Minibinder variants against the ASCC3 SEC63 domain

The starting design is an 84-residue minibinder that rests its first and third helices on a mostly helical face of its target, the SEC63 domain of Activating signal cointegrator 1 complex subunit 3 from Dictyostelium discoideum.

Target sequence: PMSMGKIASFYYLNYKTVQNFSDNIKRDSDIKTLLRVLSDAAEYSEFPVRHNEEILNQELNENLPIKIGNYEDSHTKVHLLLQAHFQRCPLPITDFTTDTKSALDQGIRILQAMIDVSFEYGYFATAIQVIRLLQMLVQGRWDYDSSLMTLPHINKDFAD

Starting design: SDDDEEDPGGNYTPAELARAVKRLIRNMKQILDVFRDNLSAKQLKQLLKAAAKLVQKWIKNANKGIRVAEVLIAFSRLVFKALQ

The predicted pose of the binder on its target:
């Protein structure tokens, strides 16, 4: 619809990215699903995965609550850096600190578009979950009052 | 749930409008609640005034095609702008 084009234009996103929200965001999407939709955005397709980072990504995932494979993939790296940001865990190399800032800057725009798309479809419950995910990015912490409280390694002290 | 009820986009009966207003106010409060710990008292007061204005404007224009989604999008953008 024409509103998706307006959302894409407003946030400087590829129309394909916003169309993929329409395909993958549902009336009752949970934060785990939405984090995957975020990290899979086309804007992250050229995110750097440098030589020998594959093993660092694998090691990082061992300490994070959502397990994901394919450690040479740029979308996987973004997913891992976002989890590490929420977990407030140390990063293995300083390049990852810079990469996280890049992922967060892009992520804010992408999440705002996801919120707008969710409201456009009348998916209020999902829109609140996207807003919670945006809050997690801004605060740098897991939201322990969400569906993520059932995941290992998340505890209530991080939600404060 | 009631929160997922589609906006009819117009032709509200008085009862339908009252329910839609109540739902819109609840939705706006839920949006604010996500960010409550990050908002100063001054910011919260300003956002509550903006929410009231948006609701009043929507009530006046609901049967002229102003959609609930447009109001919620506008409000969520205001809340996030206040956090930046």
């Amino acid at each position: 619809p024409m509103s998706m084009g307006k959302i894409a234009s407003f946030y400087y996103l590829n129309y394909k990215t916003v169309q993929n929200f329409s395909d993958n965001i549902k009336r009752d999407s949970d934060i785990k699903t939405l984090l995957r939709v975020l990290s899979d955005a086309a804007e992250y397709s050229e995110f750097p995965v440098r030589h020998n980072e594959e093993i660092l990504n694998q090691e990082l995932n061992e300490n994070l609550p959502i397990k994901i494979g394919n450690y040479e993939d740029s979308h996987t790296k973004v997913h891992l850096l976002l989890q590490a940001h929420f977990q407030r865990c140390p990063l293995p190399i300083t390049d990852f600190t810079t990469d996280t800032k890049s992922a967060l800057d892009q992520g804010i725009r992408i999440l705002q578009a996801m919120i707008d798309v969710s409201f456009e479809y009348g998916y209020f419950a999902t829109a609140i979950q996207v807003i919670r995910l945006l809050q997690m990015l801004v605060q740098g912490r897991w939201d322990y009052d969400s569906s993520l409280m059932t995941l290992p390694h998340i505890n209530k002290d991080f939600a404060d | 749930s009631d929160d997922d009820e589609e906006d009819p986009g117009g032709n509200y009966t008085p009862a339908e409008l009252a329910r839609a207003v109540k739902r819109l106010i609840r939705n706006m409060k839920q949006i604010l609640d996500v960010f409550r710990d990050n908002l100063s008292a001054k910011q919260l007061k300003q956002l509550l005034k903006a929410a009231a204005k948006l609701v009043q404007k929507w009530i006046k224009n609901a049967n002229k095609g102003i959609r609930v989604a447009e109001v919620l999008i506008a409000f969520s953008r205001l809340v996030f702008k206040a956090l930046q």

All structures and binding outcomes here come from prediction, and none is measured.

On binder helix 1, Asn27 and Gln30 lie against target Phe124, while Ile31, Val34 and Phe35 gather around target Ile131. On helix 3, Leu72 and Ile73 cover target Phe119, and Arg77 forms a salt bridge with target Asp116. Binder loop residue Arg67 pairs with target Glu120, and the acidic N-terminal tail reaches target Arg27 and Phe124. Every swap is made in the binder, on the best design so far, called the reference.

1. Phenylalanine 35 to tyrosine is predicted to improve binding, and the variant becomes the reference. Both rings lie against target Ile131 and Gln135. The added hydroxyl makes no evident hydrogen bond, so the contacts leave the gain unexplained.

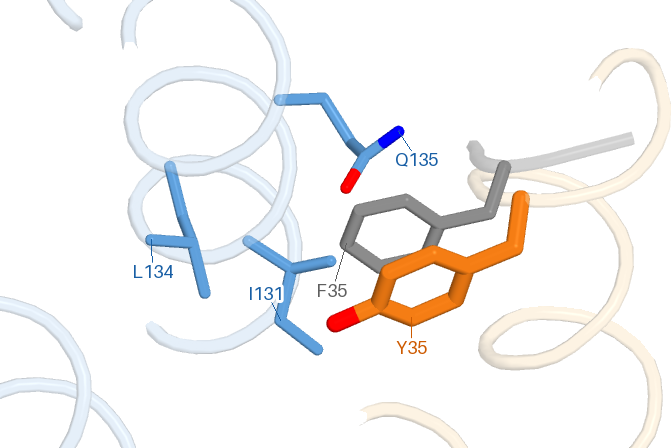
Phenylalanine 35 to tyrosine, with the old side chain gray, the new one orange, and target Ile131, Leu134 and Gln135 blue. In every panel, a dashed line is a polar contact in that particular model; a bond that most other predictions lack is treated as absent in the text.

2. Asparagine 27 to isoleucine leaves predicted binding about the same. Isoleucine meets target Phe124 as asparagine does, but binder Gln30 and Ile31 lose touch with that ring, which may offset any benefit of a more hydrophobic partner. The reference stays.

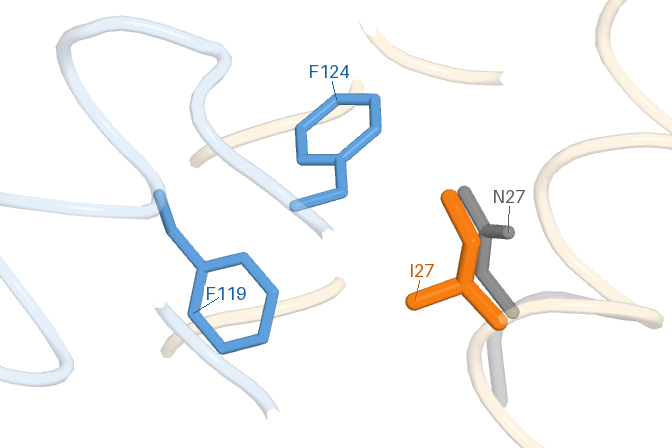
Asparagine 27 to isoleucine, beside target Phe119 and Phe124.

3. Asparagine 27 to methionine, tyrosine 35 to glutamine and arginine 77 to lysine together come out behind in the prediction. Met27 still touches target Phe124. Gln35 hydrogen-bonds to target Gln135 but gives up Ile131, and Lys77 keeps the polar links to target Tyr11 and Asp116 but gives up Phe10. Lost nonpolar contact is a plausible cause, though no single swap can be blamed.

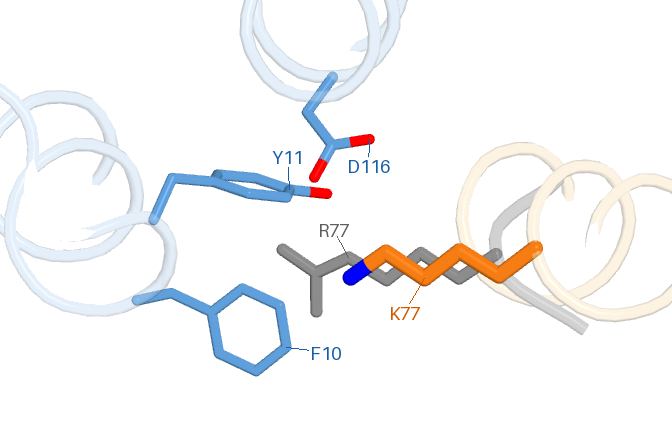
Arginine 77 to lysine, with target Phe10, Tyr11 and Asp116.

4. With asparagine 27 to phenylalanine, tyrosine 35 to lysine and isoleucine 73 to asparagine, the modelled interface deteriorates sharply. The binder cannot be placed reliably, so its new contacts are unknown. In the reference, Tyr35 covers target Ile131 and Ile73 covers target Phe119; putting a charge and a small amide in their place may weaken the hold of both helices at once.

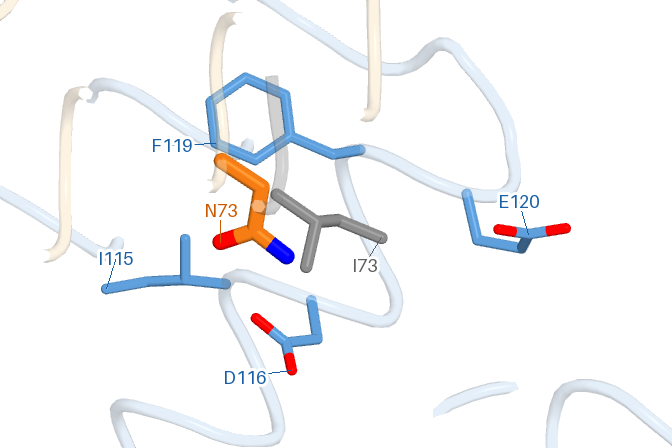
Isoleucine 73 to asparagine, among target Ile115, Asp116, Phe119 and Glu120.

5. Isoleucine 25 to arginine, asparagine 27 to isoleucine and tyrosine 35 back to phenylalanine come out slightly ahead in the prediction, and all three enter the reference. The binder shifts, and Ile27 touches target Phe119 as well as Phe124. Phe35 keeps target Ile131 and Gln135, while Arg25 has no stable target partner. A branched hydrocarbon suits the two target rings, but that swap is neutral alone in trial 2, so the credit stays with the combination.

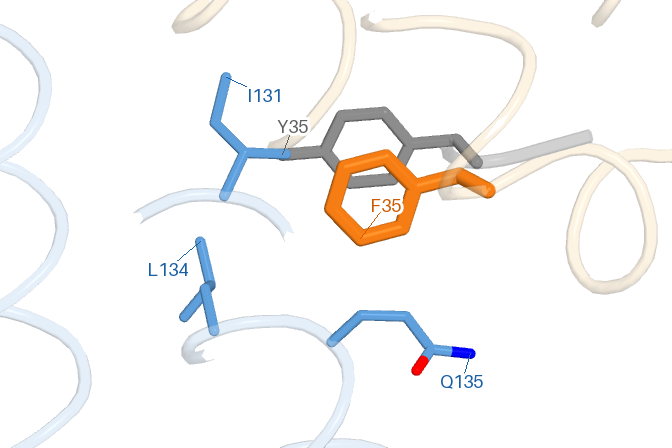
Tyrosine 35 to phenylalanine, near target Ile131, Leu134 and Gln135.

6. Leucine 72 to phenylalanine makes no clear difference to the prediction and is not kept. The ring meets the same target residues, Phe119 and Phe124. Elsewhere binder Asn38 gains a hydrogen bond to target Gln135 while Arg67 loses its links to target Glu120, so gains and losses may cancel.

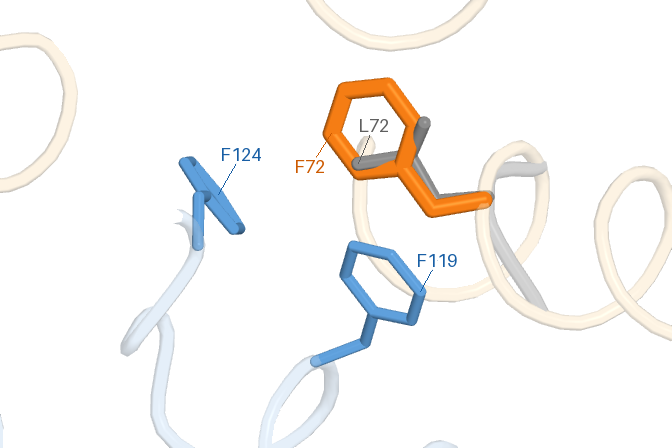
Leucine 72 to phenylalanine, with target Phe119 and Phe124.

7. Valine 34 to isoleucine, aspartate 37 to alanine and valine 68 to glutamine come out level with the reference in the prediction. Ile34 keeps valine's contacts with target Ile131, Arg132 and Gln135, and its backbone hydrogen-bonds to the last of these. Position 37 has no lasting target contact either way, and Gln68 only grazes target Phe124, where valine sits against it. None is carried forward.

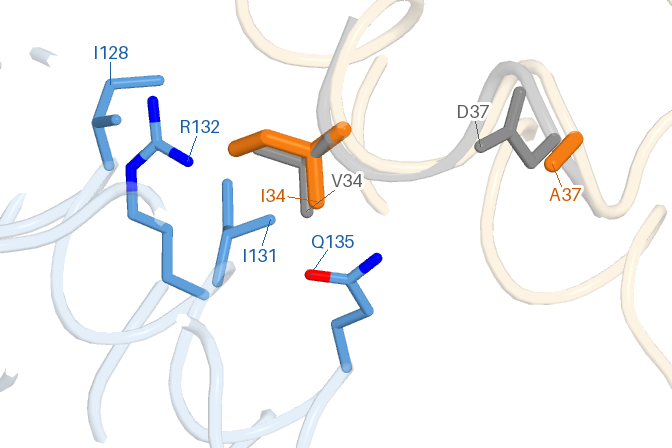
Valine 34 to isoleucine and aspartate 37 to alanine, with target Ile128, Ile131, Arg132 and Gln135.

8. Predicted binding holds steady with valine 34 to isoleucine, asparagine 38 to glutamine and isoleucine 73 to lysine, so the reference stands. Ile34 keeps the same neighbours, and Gln38 still touches target Gln139. Lys73 retains target Asp116 and Phe119 and forms a salt bridge with Glu120. Its hydrocarbon stem may stand in for isoleucine, but the new charge pair brings no net gain in this combination.

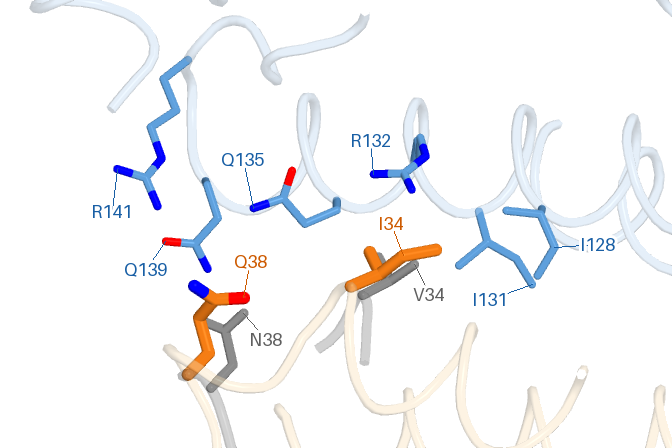
Valine 34 to isoleucine and asparagine 38 to glutamine, with target Ile131, Arg132, Gln135 and Gln139.

9. Glutamate 6 to aspartate, valine 68 to methionine and isoleucine 73 to arginine are together expected to hurt slightly. Position 6 remains without a steady partner, Met68 stays on target Phe124, and Arg73 adds a salt bridge to target Glu120. The binder shifts, and its Arg77 loses target Phe10. That rearrangement may cost more than the salt bridge returns.

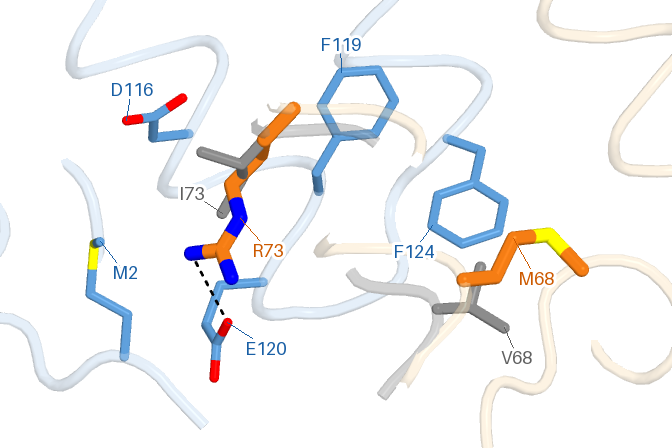
Isoleucine 73 to arginine and valine 68 to methionine, with target Asp116, Phe119, Glu120 and Phe124.

10. Valine 34 to isoleucine alone is expected neither to help nor to hurt. Both side chains touch target Ile131, Arg132 and Gln135. The extra carbon seems to fit without finding a new partner, and valine stays.

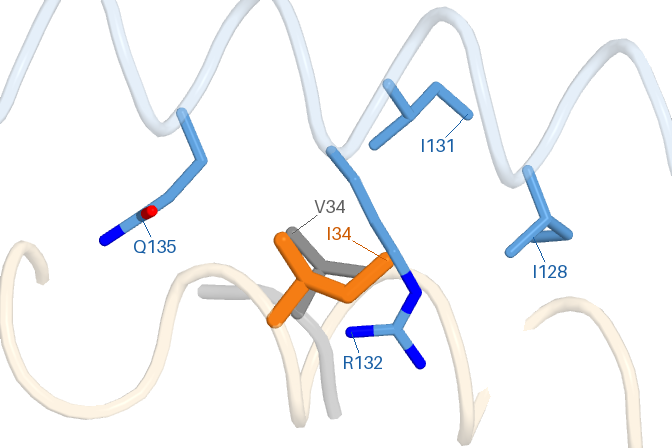
Valine 34 to isoleucine, facing target Ile128, Ile131, Arg132 and Gln135.

11. Valine 34 to aspartate is predicted to impair binding severely. The close fit against target Ile131, Arg132 and Gln135 disappears, leaving a hydrogen bond from the Asp34 backbone to target Gln135, and the binder moves. No salt bridge forms with target Arg132. A carboxylate is costly to strip of water, which probably makes it a poor match for the nonpolar surface around target Ile131.

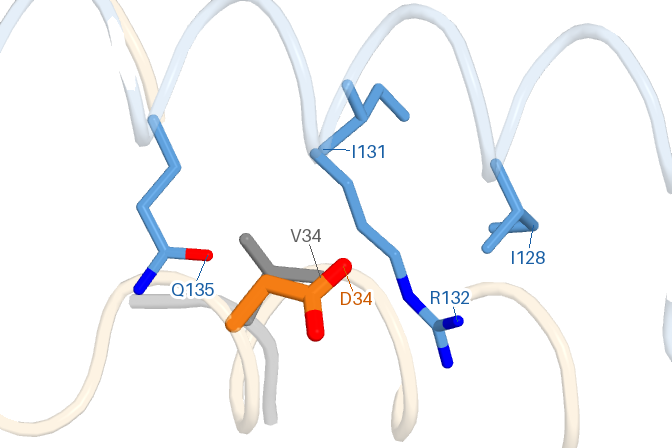
Valine 34 to aspartate, facing target Ile128, Ile131, Arg132 and Gln135.

12. With valine 68 to glutamine alone, the modelled interface improves, and this becomes the reference. Gln68 touches target Phe124 as valine does, but the binder resettles: its Asp4 now meets target Tyr123 and hydrogen-bonds to the backbone of target Phe124 and Ala125. The gain may therefore come indirectly through the tail. It seems to depend on context, since the combination containing this swap in trial 7 is neutral.

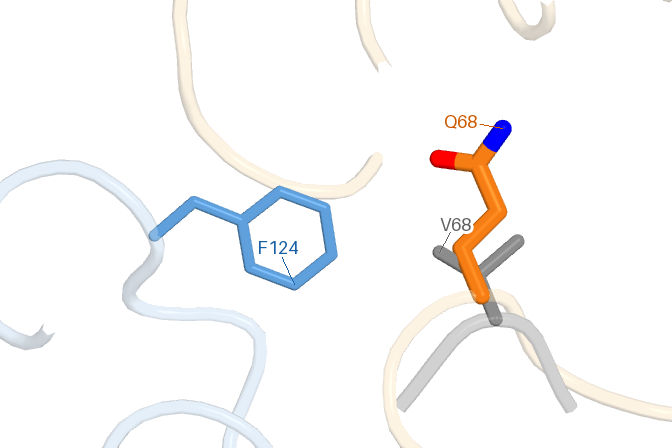
Valine 68 to glutamine, beside target Phe124.

13. Valine 34 to isoleucine, now on the Gln68 reference, leaves the modelled interface about as good as before. Its target partners are still Ile131, Arg132 and Gln135. Added contacts elsewhere, such as binder Phe80 with target Ile131, bring no clear advantage, and valine is retained.

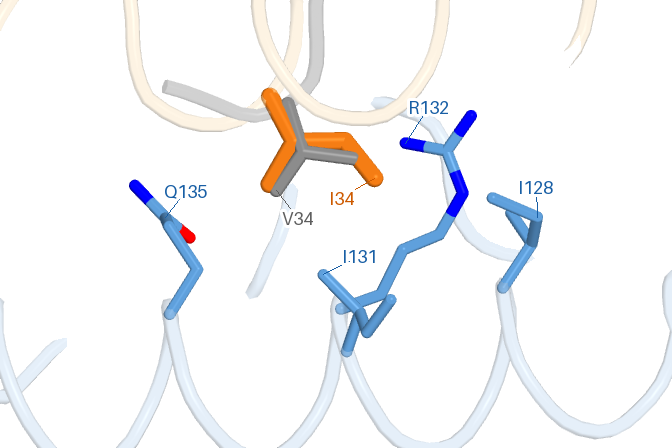
Valine 34 to isoleucine, with target Ile128, Ile131, Arg132 and Gln135.

14. Glutamate 5 to asparagine, glutamine 30 to phenylalanine and valine 34 to methionine roughly tie with the reference in the prediction and are not kept. Phe30 extends beyond target Ile128 to Ile131 and Arg132, and Met34 preserves valine's contacts. Asn5 lets go of target Gly122 and Phe124, and binder Asp4 loses its hydrogen bonds to the target backbone. Broader coverage by helix 1 may compensate for the rearranged tail.

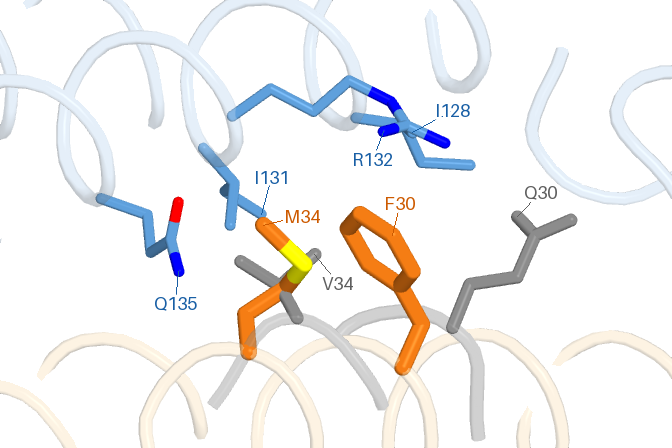
Valine 34 to methionine and glutamine 30 to phenylalanine, with target Ile128, Ile131, Arg132 and Gln135.

15. Glutamate 5 to methionine is predicted to diminish binding. Glu5 lies against target Gly122 and Phe124, with a backbone-to-backbone hydrogen bond to the glycine; Met5 keeps only the Phe124 contact. Binder Asp4 also loses its bonds to the target backbone. The tail's seating probably matters, and here there is no helix swap that might make up for it as in trial 14.

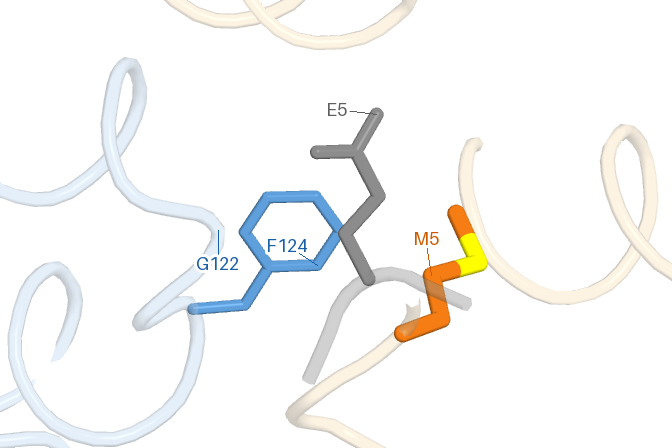
Glutamate 5 to methionine, near target Gly122 and Phe124.

16. Arginine 67 to tyrosine comes out behind in the prediction. Arginine holds target Glu120 through both a salt bridge and a hydrogen bond to its backbone, whereas the uncharged tyrosine finds no stable partner. Binder Asp4 also loses its salt bridge to target Arg27, so the cost may be both local and remote.

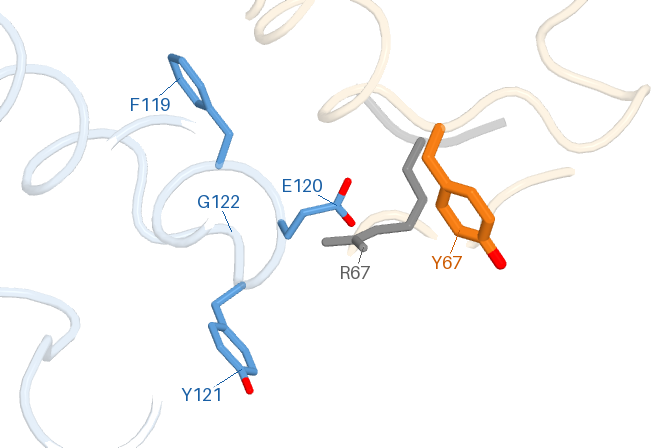
Arginine 67 to tyrosine, with target Phe119, Glu120, Tyr121 and Gly122.

17. The modelled interface deteriorates with aspartate 3 to methionine, phenylalanine 35 to serine and alanine 69 to tyrosine. Met3 settles on target Phe124, Ala125 and Ile128, and Tyr69 reaches target Glu120 as well as Phe119. Ser35 hydrogen-bonds to target Gln135 but no longer reaches Ile131, echoing trial 3, and binder Glu5 loses its bond to target Gly122. Either loss could contribute, and the three swaps cannot be separated here.

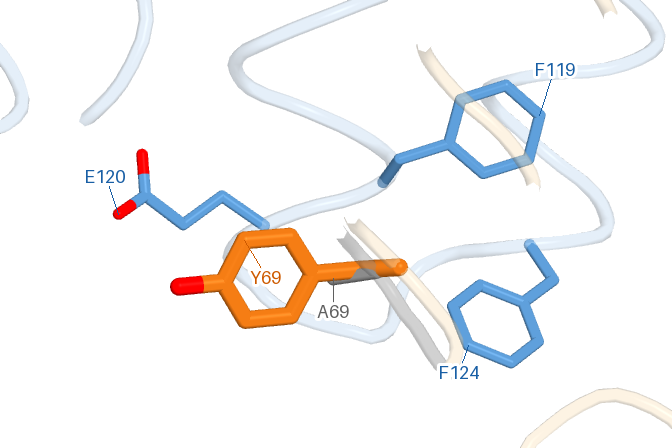
Alanine 69 to tyrosine, with target Phe119, Glu120 and Phe124.

18. Alanine 69 to methionine is expected to hurt, and the reference stands. Methionine keeps target Phe119 and adds Glu120, yet binder Asp4 loses its salt bridge to target Arg27, its contact with Tyr123 and its bond to the Phe124 backbone. Extra bulk at position 69 may disturb how the binder sits, which would also fit the tyrosine variant.

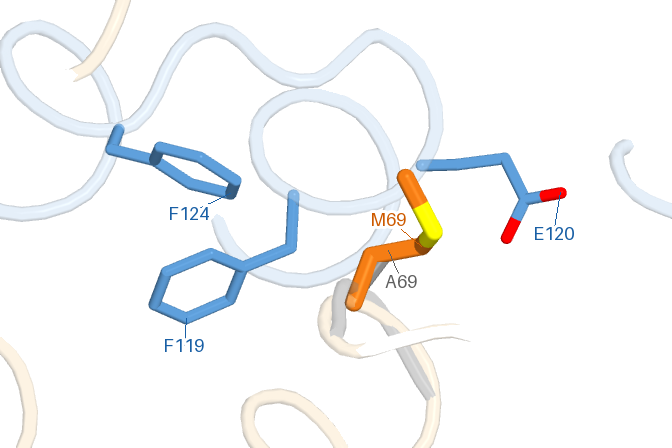
Alanine 69 to methionine, with target Phe119, Glu120 and Phe124.

The best design overall is the reference from trial 12, which comes out far ahead of the start in the prediction. It carries isoleucine 25 to arginine, asparagine 27 to isoleucine and valine 68 to glutamine, and its interface is modelled with confidence.

Final design: SDDDEEDPGGNYTPAELARAVKRLRRIMKQILDVFRDNLSAKQLKQLLKAAAKLVQKWIKNANKGIRQAEVLIAFSRLVFKALQ

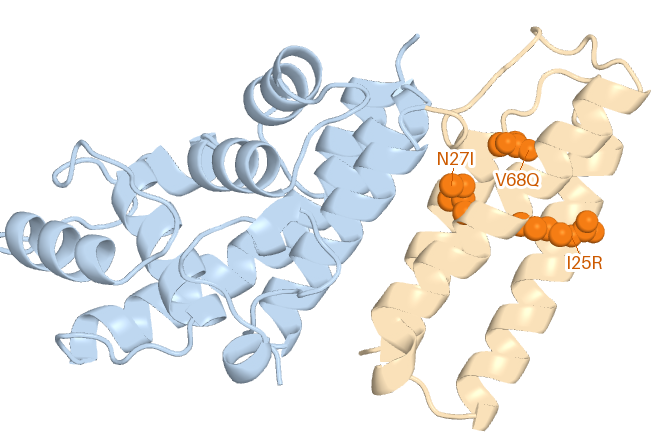
The whole final complex, with the target pale blue, the binder pale orange and the side chains that differ from the start as orange spheres.

The predictions favor a binder that covers target Phe119, Phe124 and Ile131 with nonpolar side chains, supplied here by Ile27, Ile31, Val34 and Phe35 on helix 1 and Ala69, Leu72 and Ile73 on helix 3. Binder Phe80 extends this cover to target Ile115 and Leu134. Position 34 accepts valine or isoleucine, and methionine in one combination. Position 35 does best with phenylalanine or tyrosine, position 72 takes leucine or phenylalanine, and position 69 is best left small.

Around that core, the predictions favor polar binder residues: Arg67 against target Glu120, Arg77 against target Asp116 and Tyr11, and Gln68 beside target Phe124. They also favor binder Asp4 and Glu5 lying along the target backbone from Gly122 to Ala125.

The clearest thing to avoid for predicted binding is aspartate at position 34, followed by tyrosine at 67 and methionine at 5 or 69. Nonaromatic polar residues at 35 and asparagine at 73 are suspect, though they appear only in combinations. A larger side chain or an extra salt bridge does not by itself promise better predicted binding, especially when existing contacts are lost in exchange.